# Nanobody mutations against a Chitinophaga lipocalin-like domain

What is the target, and how does the starting binder sit on it? The target is a lipocalin-like domain-containing protein from Chitinophaga; the sequence shown may be only one domain of it.

Target sequence: MKKILVLSLLAFTACKKDNATVQQLDYKGKWNISRTISKEYTLNNGDTIFTKNDTSTFEHGAAYIDFQLNNKGGGDVLLYRNGGIDSMSYEAMTHAFFHLDSTLCEITSLADSSFNFNTLIFDNTTVPDKIQVTQDFFILSR

The binder is a nanobody, a single antibody domain that grips mainly through three loops, CDR1 to CDR3. Its residues are numbered sequentially along the chain.

Starting design: QVQLVESGGGLVQAGGSLRLSCAASGSTSIFPAMGWYRQAPGKQRELVAAIILQRLIVYADSVKGRFTLSRDNAKNTVYLQMNSLKPEDTAVYYCNVTQKGRYWGQGTQVTVSS

The predicted pose of the binder on its target:
Amino acid sequence: MKKILVLSLLAFTACKKDNATVQQLDYKGKWNISRTISKEYTLNNGDTIFTKNDTSTFEHGAAYIDFQLNNKGGGDVLLYRNGGIDSMSYEAMTHAFFHLDSTLCEITSLADSSFNFNTLIFDNTTVPDKIQVTQDFFILSR
Amino acid sequence: QVQLVESGGGLVQAGGSLRLSCAASGSTSIFPAMGWYRQAPGKQRELVAAIILQRLIVYADSVKGRFTLSRDNAKNTVYLQMNSLKPEDTAVYYCNVTQKGRYWGQGTQVTVSS
Repeated sequence: MKKILVLSLLAFTACKKDNATVQQLDYKGKWNISRTISKEYTLNNGDTIFTKNDTSTFEHGAAYIDFQLNNKGGGDVLLYRNGGIDSMSYEAMTHAFFHLDSTLCEITSLADSSFNFNTLIFDNTTVPDKIQVTQDFFILSR
Repeated sequence: QVQLVESGGGLVQAGGSLRLSCAASGSTSIFPAMGWYRQAPGKQRELVAAIILQRLIVYADSVKGRFTLSRDNAKNTVYLQMNSLKPEDTAVYYCNVTQKGRYWGQGTQVTVSS
């Protein structure tokens, strides 16, 4: 059953660019956050046990994320929500993956006016064959 | 809490080969992402190759067809076989694993002379 969960990480569309640096420029700039979805689950011996699945919805203009990317695979990302600002370092990885600080991010869809990605945090310090996953989805528009 | 042991760098003539290895250890035997990055002087660090979720292998376009990433799950070791080396492959190569955060090796120098 672990095989079913991994297939979602491979459901990206075909590459539209010849290299990761050019692809990252497609999502440069400011995006409104329409919704976030926070999931927690444990992978244990082929089983998946969900412990959190929360959705937050935002009025247009109330929350946004700004990808201030350079042309060399780096940059700064500013997250504005809940009256606060978080600044993170961006690092390109592939056409479908990047890092914000030390967090692995996966692009699940990208179009001219929509951009969905999620953060993947893995914690396998409790039991060797047990992985706790925290996954936050960002549903963006502009 | 994650310890990385890198080996295999050095000086090689253009067209030659090297094999890098990185053994990962810590409180767990499962690392959802493992791979190699490189950084040349004055340049940004860039991905070379990675294995994600123990099956998806990705390569930078500049090394595709010349470099091969493989993993020995029993030893939690990732290998980078580098063939047909070019002077532009000269860089410090860093092992990287992702767990709760990102962990880096100390780096191993690869120098390709023309």

In the starting model, CDR1 lies along the target's 122–131 stretch: Thr28 hydrogen-bonds with the target's Asn124, Ile30 packs against its Asp129 and Ile131, and Pro32 meets its Phe122. In CDR2, Ile52 packs on the target's Met93 and Phe97, Leu53 on its Leu9 and Phe122, and Val58 on its Thr94. In CDR3, Gln99 rests on the target's Asn124, while Arg102 pairs with its Glu91, as does the framework's Arg45.

Every structure and outcome here is computed, not measured, so experiments could tell a different story. Each trial is compared with the parent, the best-ranked design so far.

## Trial 1: Ala50→Arg/Leu56→Ile

Problem: In CDR2, Ala50 only grazes the target's Met93, and Leu56 lightly touches its Leu10 and Phe97. Would the Ala50→Arg/Leu56→Ile variant hurt the binder's grip on the target?

Solution: Yes, it is predicted to weaken binding, and the parent stays. The model gives no reliable placement for the new side chains. Arg is far larger than Ala and charged, which may suit the spot beside nonpolar Met93 poorly, but the pair does not separate the two mutations.

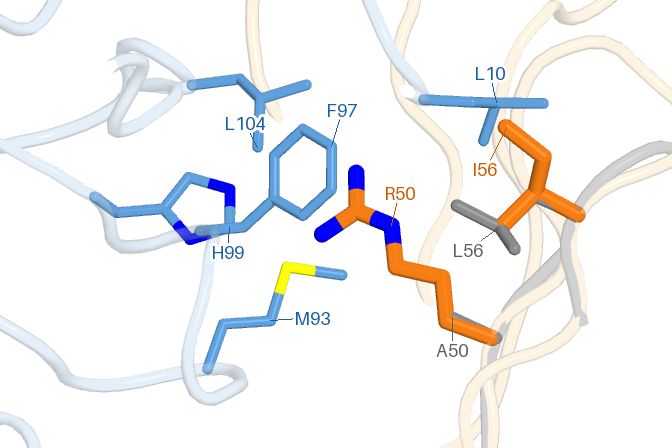
Ala50→Arg and Leu56→Ile laid onto the parent's pose, with old side chains in gray, new ones in orange and the target's Leu10, Met93, Phe97, His99 and Leu104 in blue. Here and below, any dashes link polar atoms that lie close in one sampled model; some don't hold up in repeat predictions, and the text doesn't count them.

## Trial 2: Gln99→Asn

Problem: Gln99, in CDR3, packs on the target's Asn124. Does Gln99→Asn weaken or strengthen binding to the target?

Solution: It strengthens binding, by prediction, and Asn99 joins the parent. The pose shifts: Asn99 now packs on the target's Phe122 and hydrogen-bonds to its backbone. Leu53 gains the target's Leu120 and Lys100 its Ile121, while Arg102 loses a hydrogen bond to its His99. The shorter side chain probably fits more closely here.

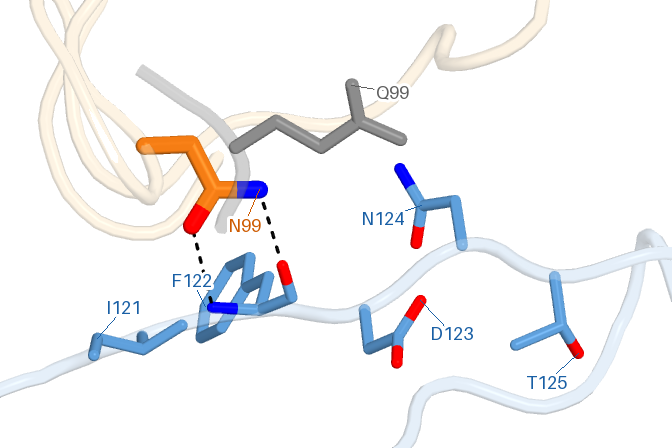
Gln99→Asn beside the target's Ile121, Phe122, Asp123, Asn124 and Thr125.

## Trial 3: Pro32→Val/Thr98→Val

Problem: Pro32 in CDR1 packs on the target's Leu104 and Phe122. Thr98 in CDR3 hydrogen-bonds to the target's His99 and packs on it and Leu104. How would Pro32→Val/Thr98→Val change the interaction with the target?

Solution: It would weaken it greatly, the model predicts, so the parent is unchanged. Neither Val has a dependable modelled position. Val98 lacks the hydroxyl of Thr, so losing the polar contact with the target's His99 is a likely part of the cost, though Val32 may contribute too.

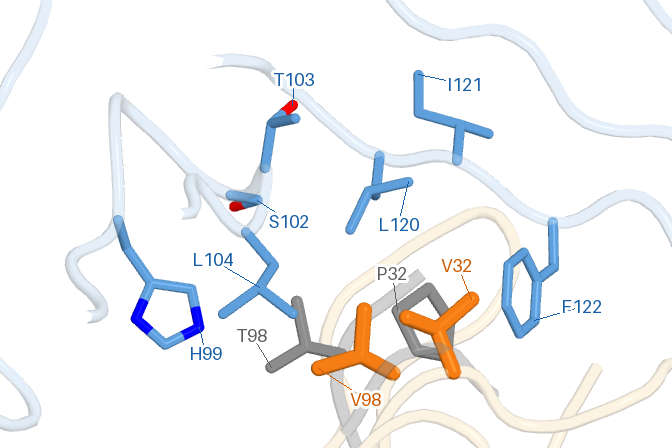
Pro32→Val and Thr98→Val laid onto the parent's pose, near the target's His99, Leu104, Leu120 and Phe122.

## Trial 4: Leu56→His/Arg102→Leu

Problem: Leu56 packs on the target's Phe97. Arg102, in CDR3, forms a salt bridge with the target's Glu91 and packs on its His99 and Ser102. What does Leu56→His/Arg102→Leu do to the binder's affinity for the target?

Solution: It lowers the predicted affinity, and neither mutation is kept. His56 moves its packing to the target's Leu10. Leu102 still packs on the target's His99 and Ser102 but, being uncharged, cannot pair with Glu91. That lost charge pairing probably matters, although His56 may share the blame.

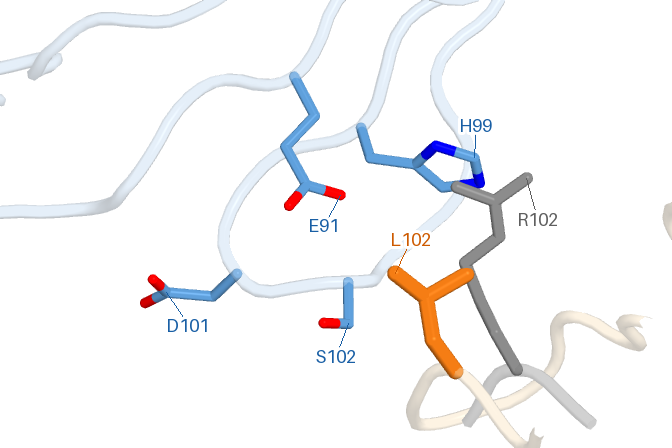
Arg102→Leu near the target's Glu91, His99, Asp101 and Ser102.

## Trial 5: Ala33→His/Lys100→Pro

Problem: Ala33, in CDR1, lies lightly against the target's Met93 and Leu104. Lys100, in CDR3, packs on the target's Ile121 and makes a salt bridge with its Asp123. Is the Ala33→His/Lys100→Pro variant a weaker or stronger partner for the target?

Solution: Much weaker, it appears from the prediction, and the parent stands. The new side chains cannot be placed with any certainty. His33 is much bulkier than Ala, so crowding is one possible reason, but the effect of Pro100 cannot be told apart from it.

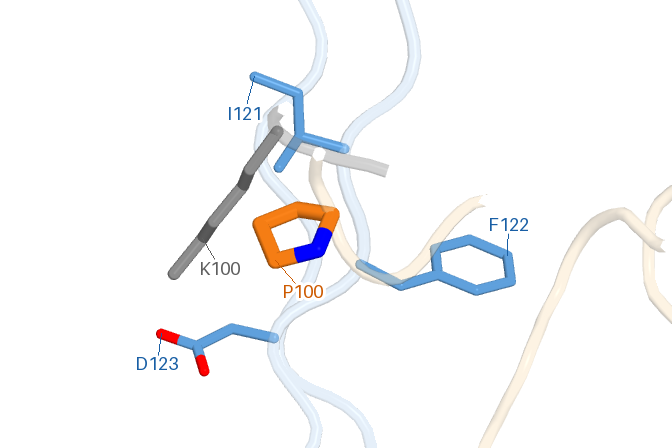
Lys100→Pro laid onto the parent's pose, near the target's Ile121, Phe122 and Asp123.

## Trial 6: Ser27→Tyr/Leu56→Ile

Problem: Ser27, at the start of CDR1, makes slight contact with the target's Asn124. Leu56 packs on its Phe97. Would the Ser27→Tyr/Leu56→Ile variant hurt the binder's grip on the target?

Solution: No, it is predicted to improve it, and both mutations enter the parent. Tyr27 reaches the target's Thr126 as well as Asn124, though loosely, and Ile56 keeps the packing on Phe97. Contacts this similar do not really explain the gain.

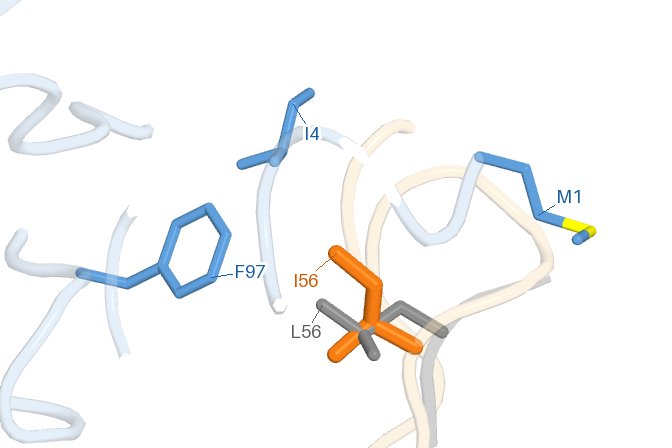
Leu56→Ile near the target's Met1, Ile4 and Phe97.

## Trial 7: Ile30→Arg/Gly101→Arg

Problem: Ile30, in CDR1, packs on the target's Phe122 and Ile131, and its backbone hydrogen-bonds to Asn124. Gly101, in CDR3, just meets the target's Ser102. Does Ile30→Arg/Gly101→Arg weaken or strengthen binding to the target?

Solution: It weakens binding, according to the model, and the parent is retained. Arg30 still packs on the target's Phe122 and Ile131, but the backbone hydrogen bond is gone; Arg101 adds no firm contact. A positive charge against two nonpolar target residues is a plausible drawback, though either Arg could be responsible.

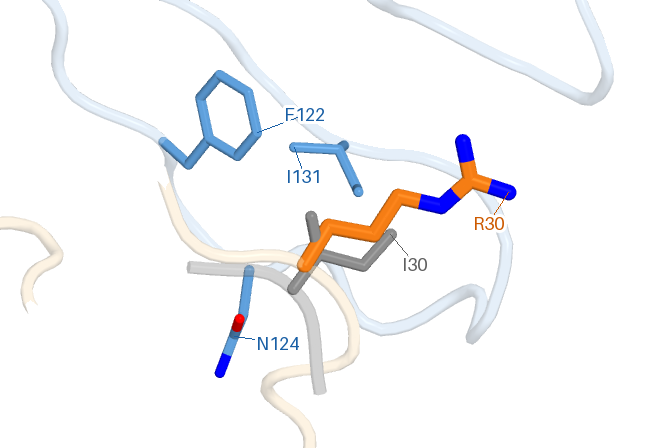
Ile30→Arg near the target's Phe122, Asn124 and Ile131.

## Trial 8: Ile56→Phe/Gly101→Ile

Problem: Ile56 packs on the target's Phe97, and Gly101 lightly touches its Ser102. How would Ile56→Phe/Gly101→Ile change the interaction with the target?

Solution: It is expected to weaken it, so Ile56 and Gly101 remain. Phe56 packs on the target's Leu9 and Phe12 instead of Phe97, while Ile101 gains nothing firm. The larger ring may be too big to keep Ile56's place, but the pair leaves the cause open.

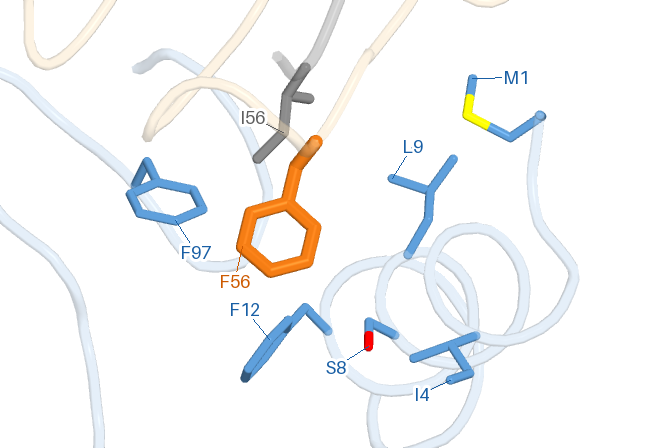
Ile56→Phe near the target's Leu9, Phe12 and Phe97.

## Trial 9: Ala33→Val/Lys100→Ile

Problem: Ala33 skims the target's Met93 and Leu104. Lys100 packs on the target's Ile121 and forms a salt bridge with its Asp123. What does Ala33→Val/Lys100→Ile do to the binder's affinity for the target?

Solution: Nothing meaningful; predicted affinity holds steady, and the parent is kept. The pose shifts. Ile100 loses the salt bridge but still packs on the target's Asp123, and its backbone hydrogen-bonds with that of Phe122. Val33 packs on Phe122, and Asn99 hydrogen-bonds to the target's Asn124, while Ile52 lets go of Met93. Gains and losses seem to offset each other.

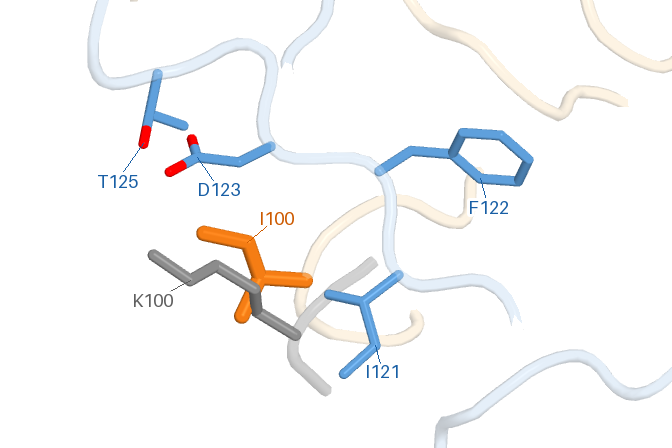
Lys100→Ile near the target's Ile121, Phe122, Asp123 and Thr125.

## Trial 10: Ala50→Val/Arg102→Tyr

Problem: Ala50 sits lightly by the target's Met93. Arg102 pairs with the target's Glu91 and packs on its His99 and Ser102. Is the Ala50→Val/Arg102→Tyr variant a weaker or stronger partner for the target?

Solution: Far weaker, it appears from the modelling, and the parent carries on. The new side chains have no trustworthy position. Tyr carries no positive charge to pair with Glu91, a likely loss, but Val50's added bulk may also count.

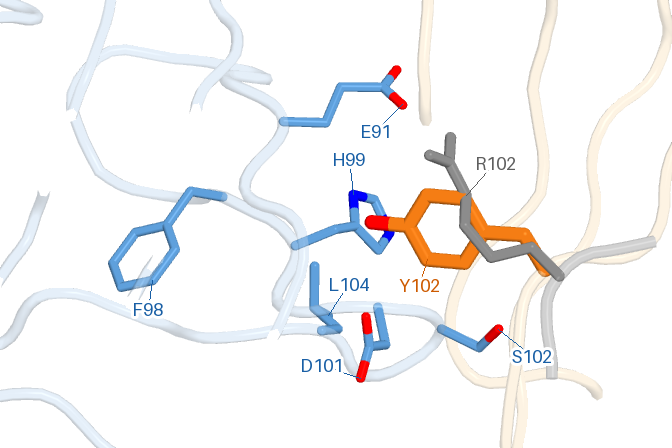
Arg102→Tyr laid onto the parent's pose, near the target's Glu91, His99, Ser102 and Leu104.

## Trial 11: Pro32→Ala/Val58→Thr

Problem: Pro32 packs on the target's Leu104 and Phe122, and Val58, at the end of CDR2, packs on its Thr94. Would the Pro32→Ala/Val58→Thr variant hurt the binder's grip on the target?

Solution: No, the prediction is that it would improve it, and Ala32 and Thr58 become part of the parent. Both keep the old contacts. Elsewhere, Lys100 gains a backbone-to-backbone hydrogen bond with the target's Phe122, while Thr98 stops packing on Leu104. These changes explain the gain only partly, and the pair does not show which mutation helps.

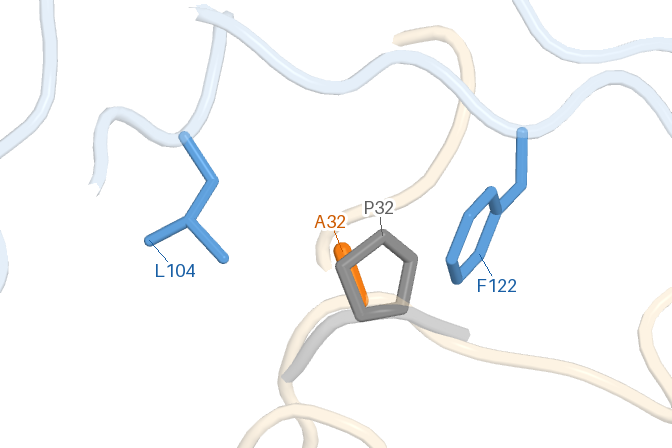
Pro32→Ala, with the old binder laid onto the new pose, near the target's Leu104 and Phe122.

## Trial 12: Ile52→Val/Ile56→Leu

Problem: Ile52, in CDR2, packs on the target's Met93 and Phe97; Ile56 packs on Phe97 too. Does Ile52→Val/Ile56→Leu weaken or strengthen binding to the target?

Solution: It weakens binding in the prediction, and both Ile residues stay. Val52 keeps its two contacts, but Leu56 holds no lasting one, and the framework's Leu47 loses the target's Met93. Less nonpolar packing is the probable reason.

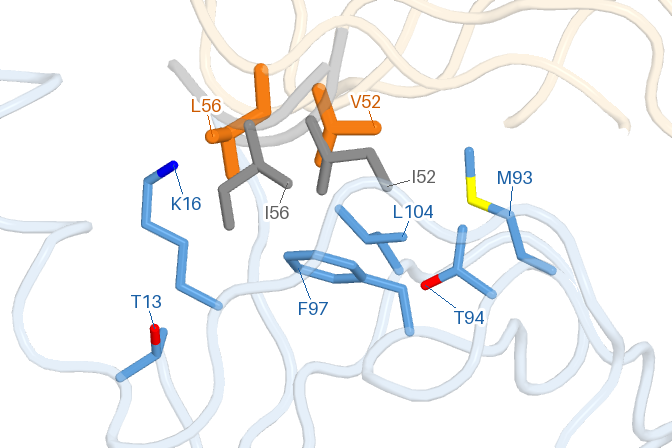
Ile52→Val and Ile56→Leu near the target's Met93, Thr94, Phe97 and Leu104.

## Trial 13: Ile30→Ser

Problem: Ile30 packs on the target's Phe122 and Ile131. How would Ile30→Ser change the interaction with the target?

Solution: It likely wouldn't change it, by prediction, so the parent keeps Ile30. Ser30 still packs on the target's Ile131 but gives up Phe122. Evidently the model puts little value on that one nonpolar contact.

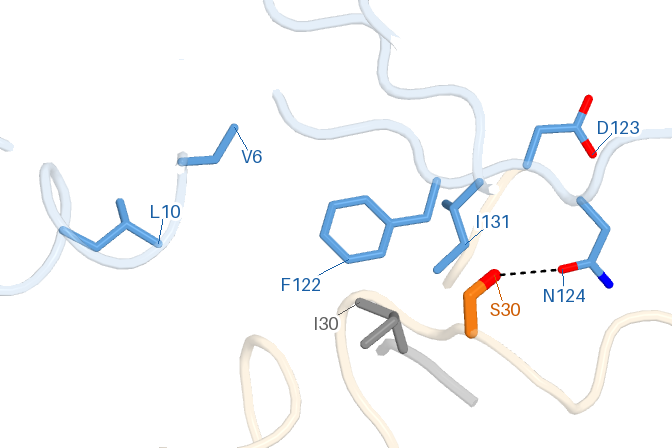
Ile30→Ser near the target's Phe122, Asn124 and Ile131.

## Trial 14: Ala32→Trp

Problem: Ala32 packs on the target's Leu104 and Phe122. What does Ala32→Trp do to the binder's affinity for the target?

Solution: It lowers the predicted affinity greatly, and Ala32 remains. Trp32 keeps Phe122 but loses Leu104, and Lys100 no longer packs on the target's Ile121. Tyr27 gains the target's Thr125 and Arg102 a hydrogen bond to its His99, without making up the difference. Trp is probably too large for this position.

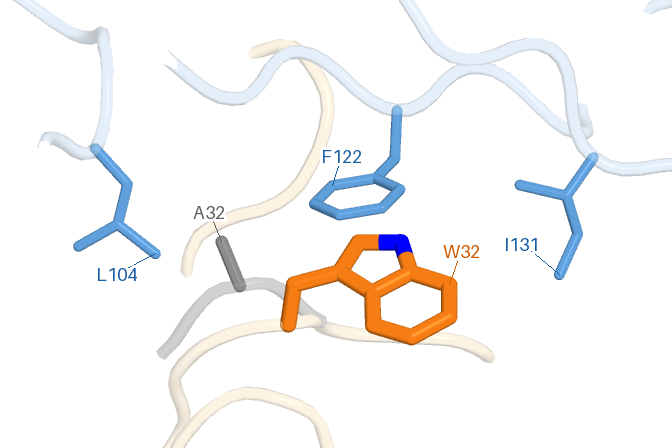
Ala32→Trp near the target's Leu104, Phe122 and Ile131.

## Trial 15: Thr28→Ile/Ile30→Ser/Asn99→Ala

Problem: Thr28 makes marginal contact with the target's Asn124, Ile30 packs on its Phe122 and Ile131, and Asn99 packs on Phe122. Is the Thr28→Ile/Ile30→Ser/Asn99→Ala variant a weaker or stronger partner for the target?

Solution: Stronger, it appears from the prediction, and all three mutations are carried forward. The pose shifts. Ser30 packs on the target's Asn124 and Ile131, Tyr27 gains its Pro128 and Phe31 its Asn124; Ile28 has no lasting contact and Ala99 only loose ones. Since Ser30 alone is neutral in this parent, the gain seems to need Ile28, Ala99 or the combination.

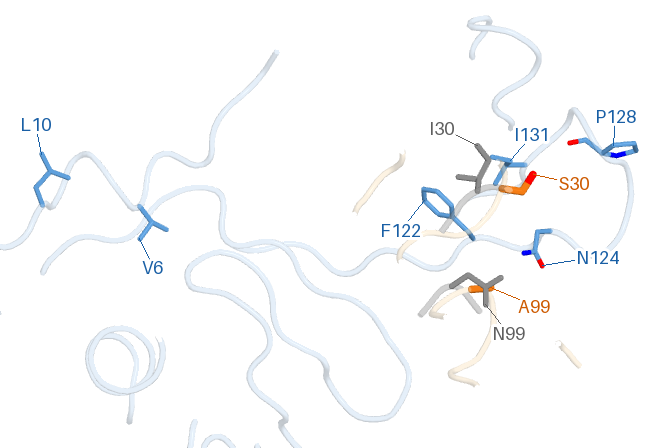
Ile30→Ser and Asn99→Ala near the target's Phe122, Asn124, Pro128 and Ile131.

## Trial 16: Ser29→Lys/Phe31→Leu

Problem: Ser29 brushes the target's Pro128 and Ile131, and Phe31 packs on its Asn124; both belong to CDR1. Would the Ser29→Lys/Phe31→Leu variant hurt the binder's grip on the target?

Solution: Yes, it is predicted to weaken binding, and the parent is unchanged. In a shifted pose, Lys29 and Leu31 make only loose contacts, Tyr27 loses the target's Pro128 and Ser30 its Asn124, while Ala32 gains Leu104. The weaker CDR1 packing fits the result, but neither mutation can be singled out.

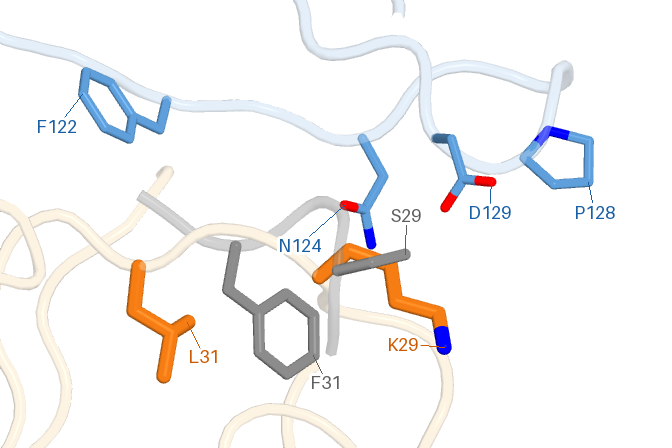
Ser29→Lys and Phe31→Leu near the target's Phe122, Asn124, Pro128 and Asp129.

## Trial 17: Ser30→Gln/Ala99→Ser

Problem: Ser30 packs on the target's Asn124 and Ile131, and Ala99 loosely touches its Ile121, Phe122 and Asn124. Does Ser30→Gln/Ala99→Ser weaken or strengthen binding to the target?

Solution: It strengthens binding, the model predicts, and both mutations join the parent. Gln30 hydrogen-bonds to the target's Thr125 and to the backbone of Thr125, Val127 and Lys130, and packs on Pro128 too. Ser99 hydrogen-bonds to Asn124 and the backbone of Phe122. Phe31 loses Asn124. The new polar contacts probably account for the gain, in shares the pair cannot reveal.

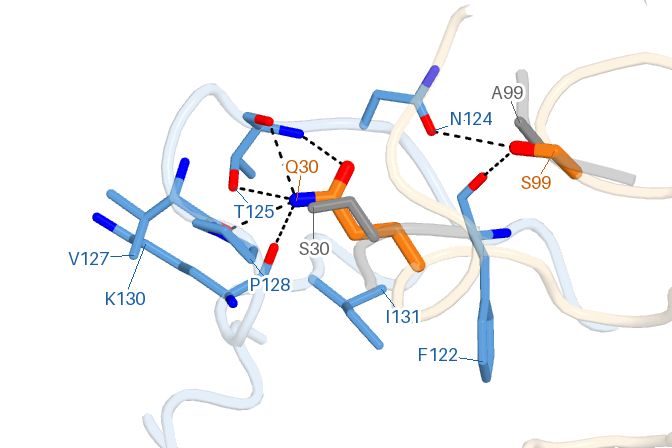
Ser30→Gln and Ala99→Ser near the target's Phe122, Asn124, Thr125, Val127 and Lys130.

## Trial 18: Ile52→His/Leu53→Phe/Arg55→Met

Problem: In CDR2, Ile52 packs on the target's Met93 and Phe97, and Leu53 on its Phe97, Leu120 and Phe122; Arg55 has no lasting contact. How would Ile52→His/Leu53→Phe/Arg55→Met change the interaction with the target?

Solution: It would weaken it greatly, by prediction, and the parent stays as it is. None of the three new side chains has a clear modelled position. His52 puts a polar ring where a nonpolar side chain packs, a possible reason, but the three mutations are not separated.

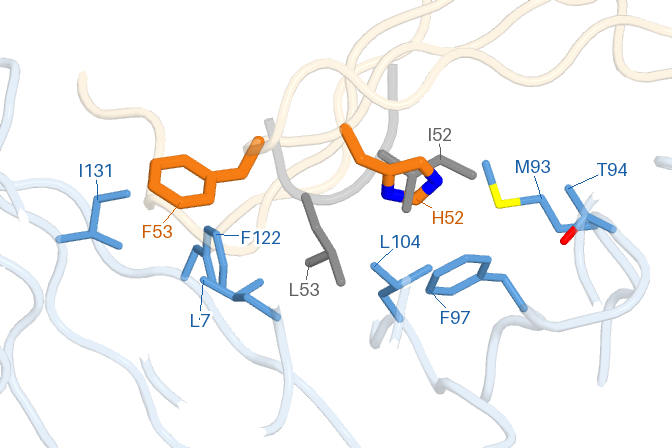
Ile52→His and Leu53→Phe laid onto the parent's pose, near the target's Met93, Phe97, Leu104 and Phe122.

## The overall best design

Which design ends up on top? It is the parent left by Ser30→Gln/Ala99→Ser, predicted to bind far better than the start. It differs from the start by Ser27→Tyr, Thr28→Ile, Ile30→Gln, Pro32→Ala, Leu56→Ile, Val58→Thr and Gln99→Ser.

Final design: QVQLVESGGGLVQAGGSLRLSCAASGYISQFAAMGWYRQAPGKQRELVAAIILQRIITYADSVKGRFTLSRDNAKNTVYLQMNSLKPEDTAVYYCNVTSKGRYWGQGTQVTVSS

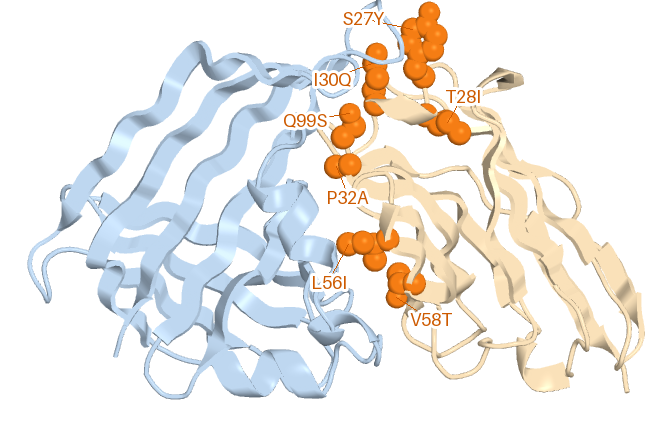
The whole final complex, with the target in pale blue, the binder in pale orange and the side chains that differ from the start as orange spheres.

## What does this target want from a binder?

The predictions favor a nonpolar CDR2 against the target's Met93 and Phe97: Ile at 52 and 56, with Leu53 reaching Phe97, Leu120 and Phe122. At 56, His, Phe and Leu each appear in weakened pairs, so Ile is the best supported choice, though never tested alone.

Position 32 favors a small residue: Trp alone is strongly unfavorable. Ala50 also seems best left small, since Arg and Val there both come in weakened pairs.

Position 99 favors a short side chain. Asn alone beats Gln, and Ala and then Ser follow in improved combinations, with Ser bonding to the target's Asn124 and Phe122 backbone. At position 30, uncharged polar Gln suits the target's 124–131 stretch; Ser alone is neutral, and Arg appears in a weakened pair. Tyr27 adds contact with the target's Thr126 and Pro128.

For charge, the predictions favor keeping Arg102 opposite the target's Glu91, as both replacements come in weakened pairs. Arg45 pairs with Glu91 too, but is never varied. Lys100's salt bridge with the target's Asp123 looks less essential, because a pair containing Ile100 holds steady. Thr98 is worth keeping for its hydrogen bond to the target's His99, though its one replacement is tested only alongside Val32.

What is best avoided, then, is bulk at 32 and probably at 50, charge at 30, and polar replacements in the CDR2 patch.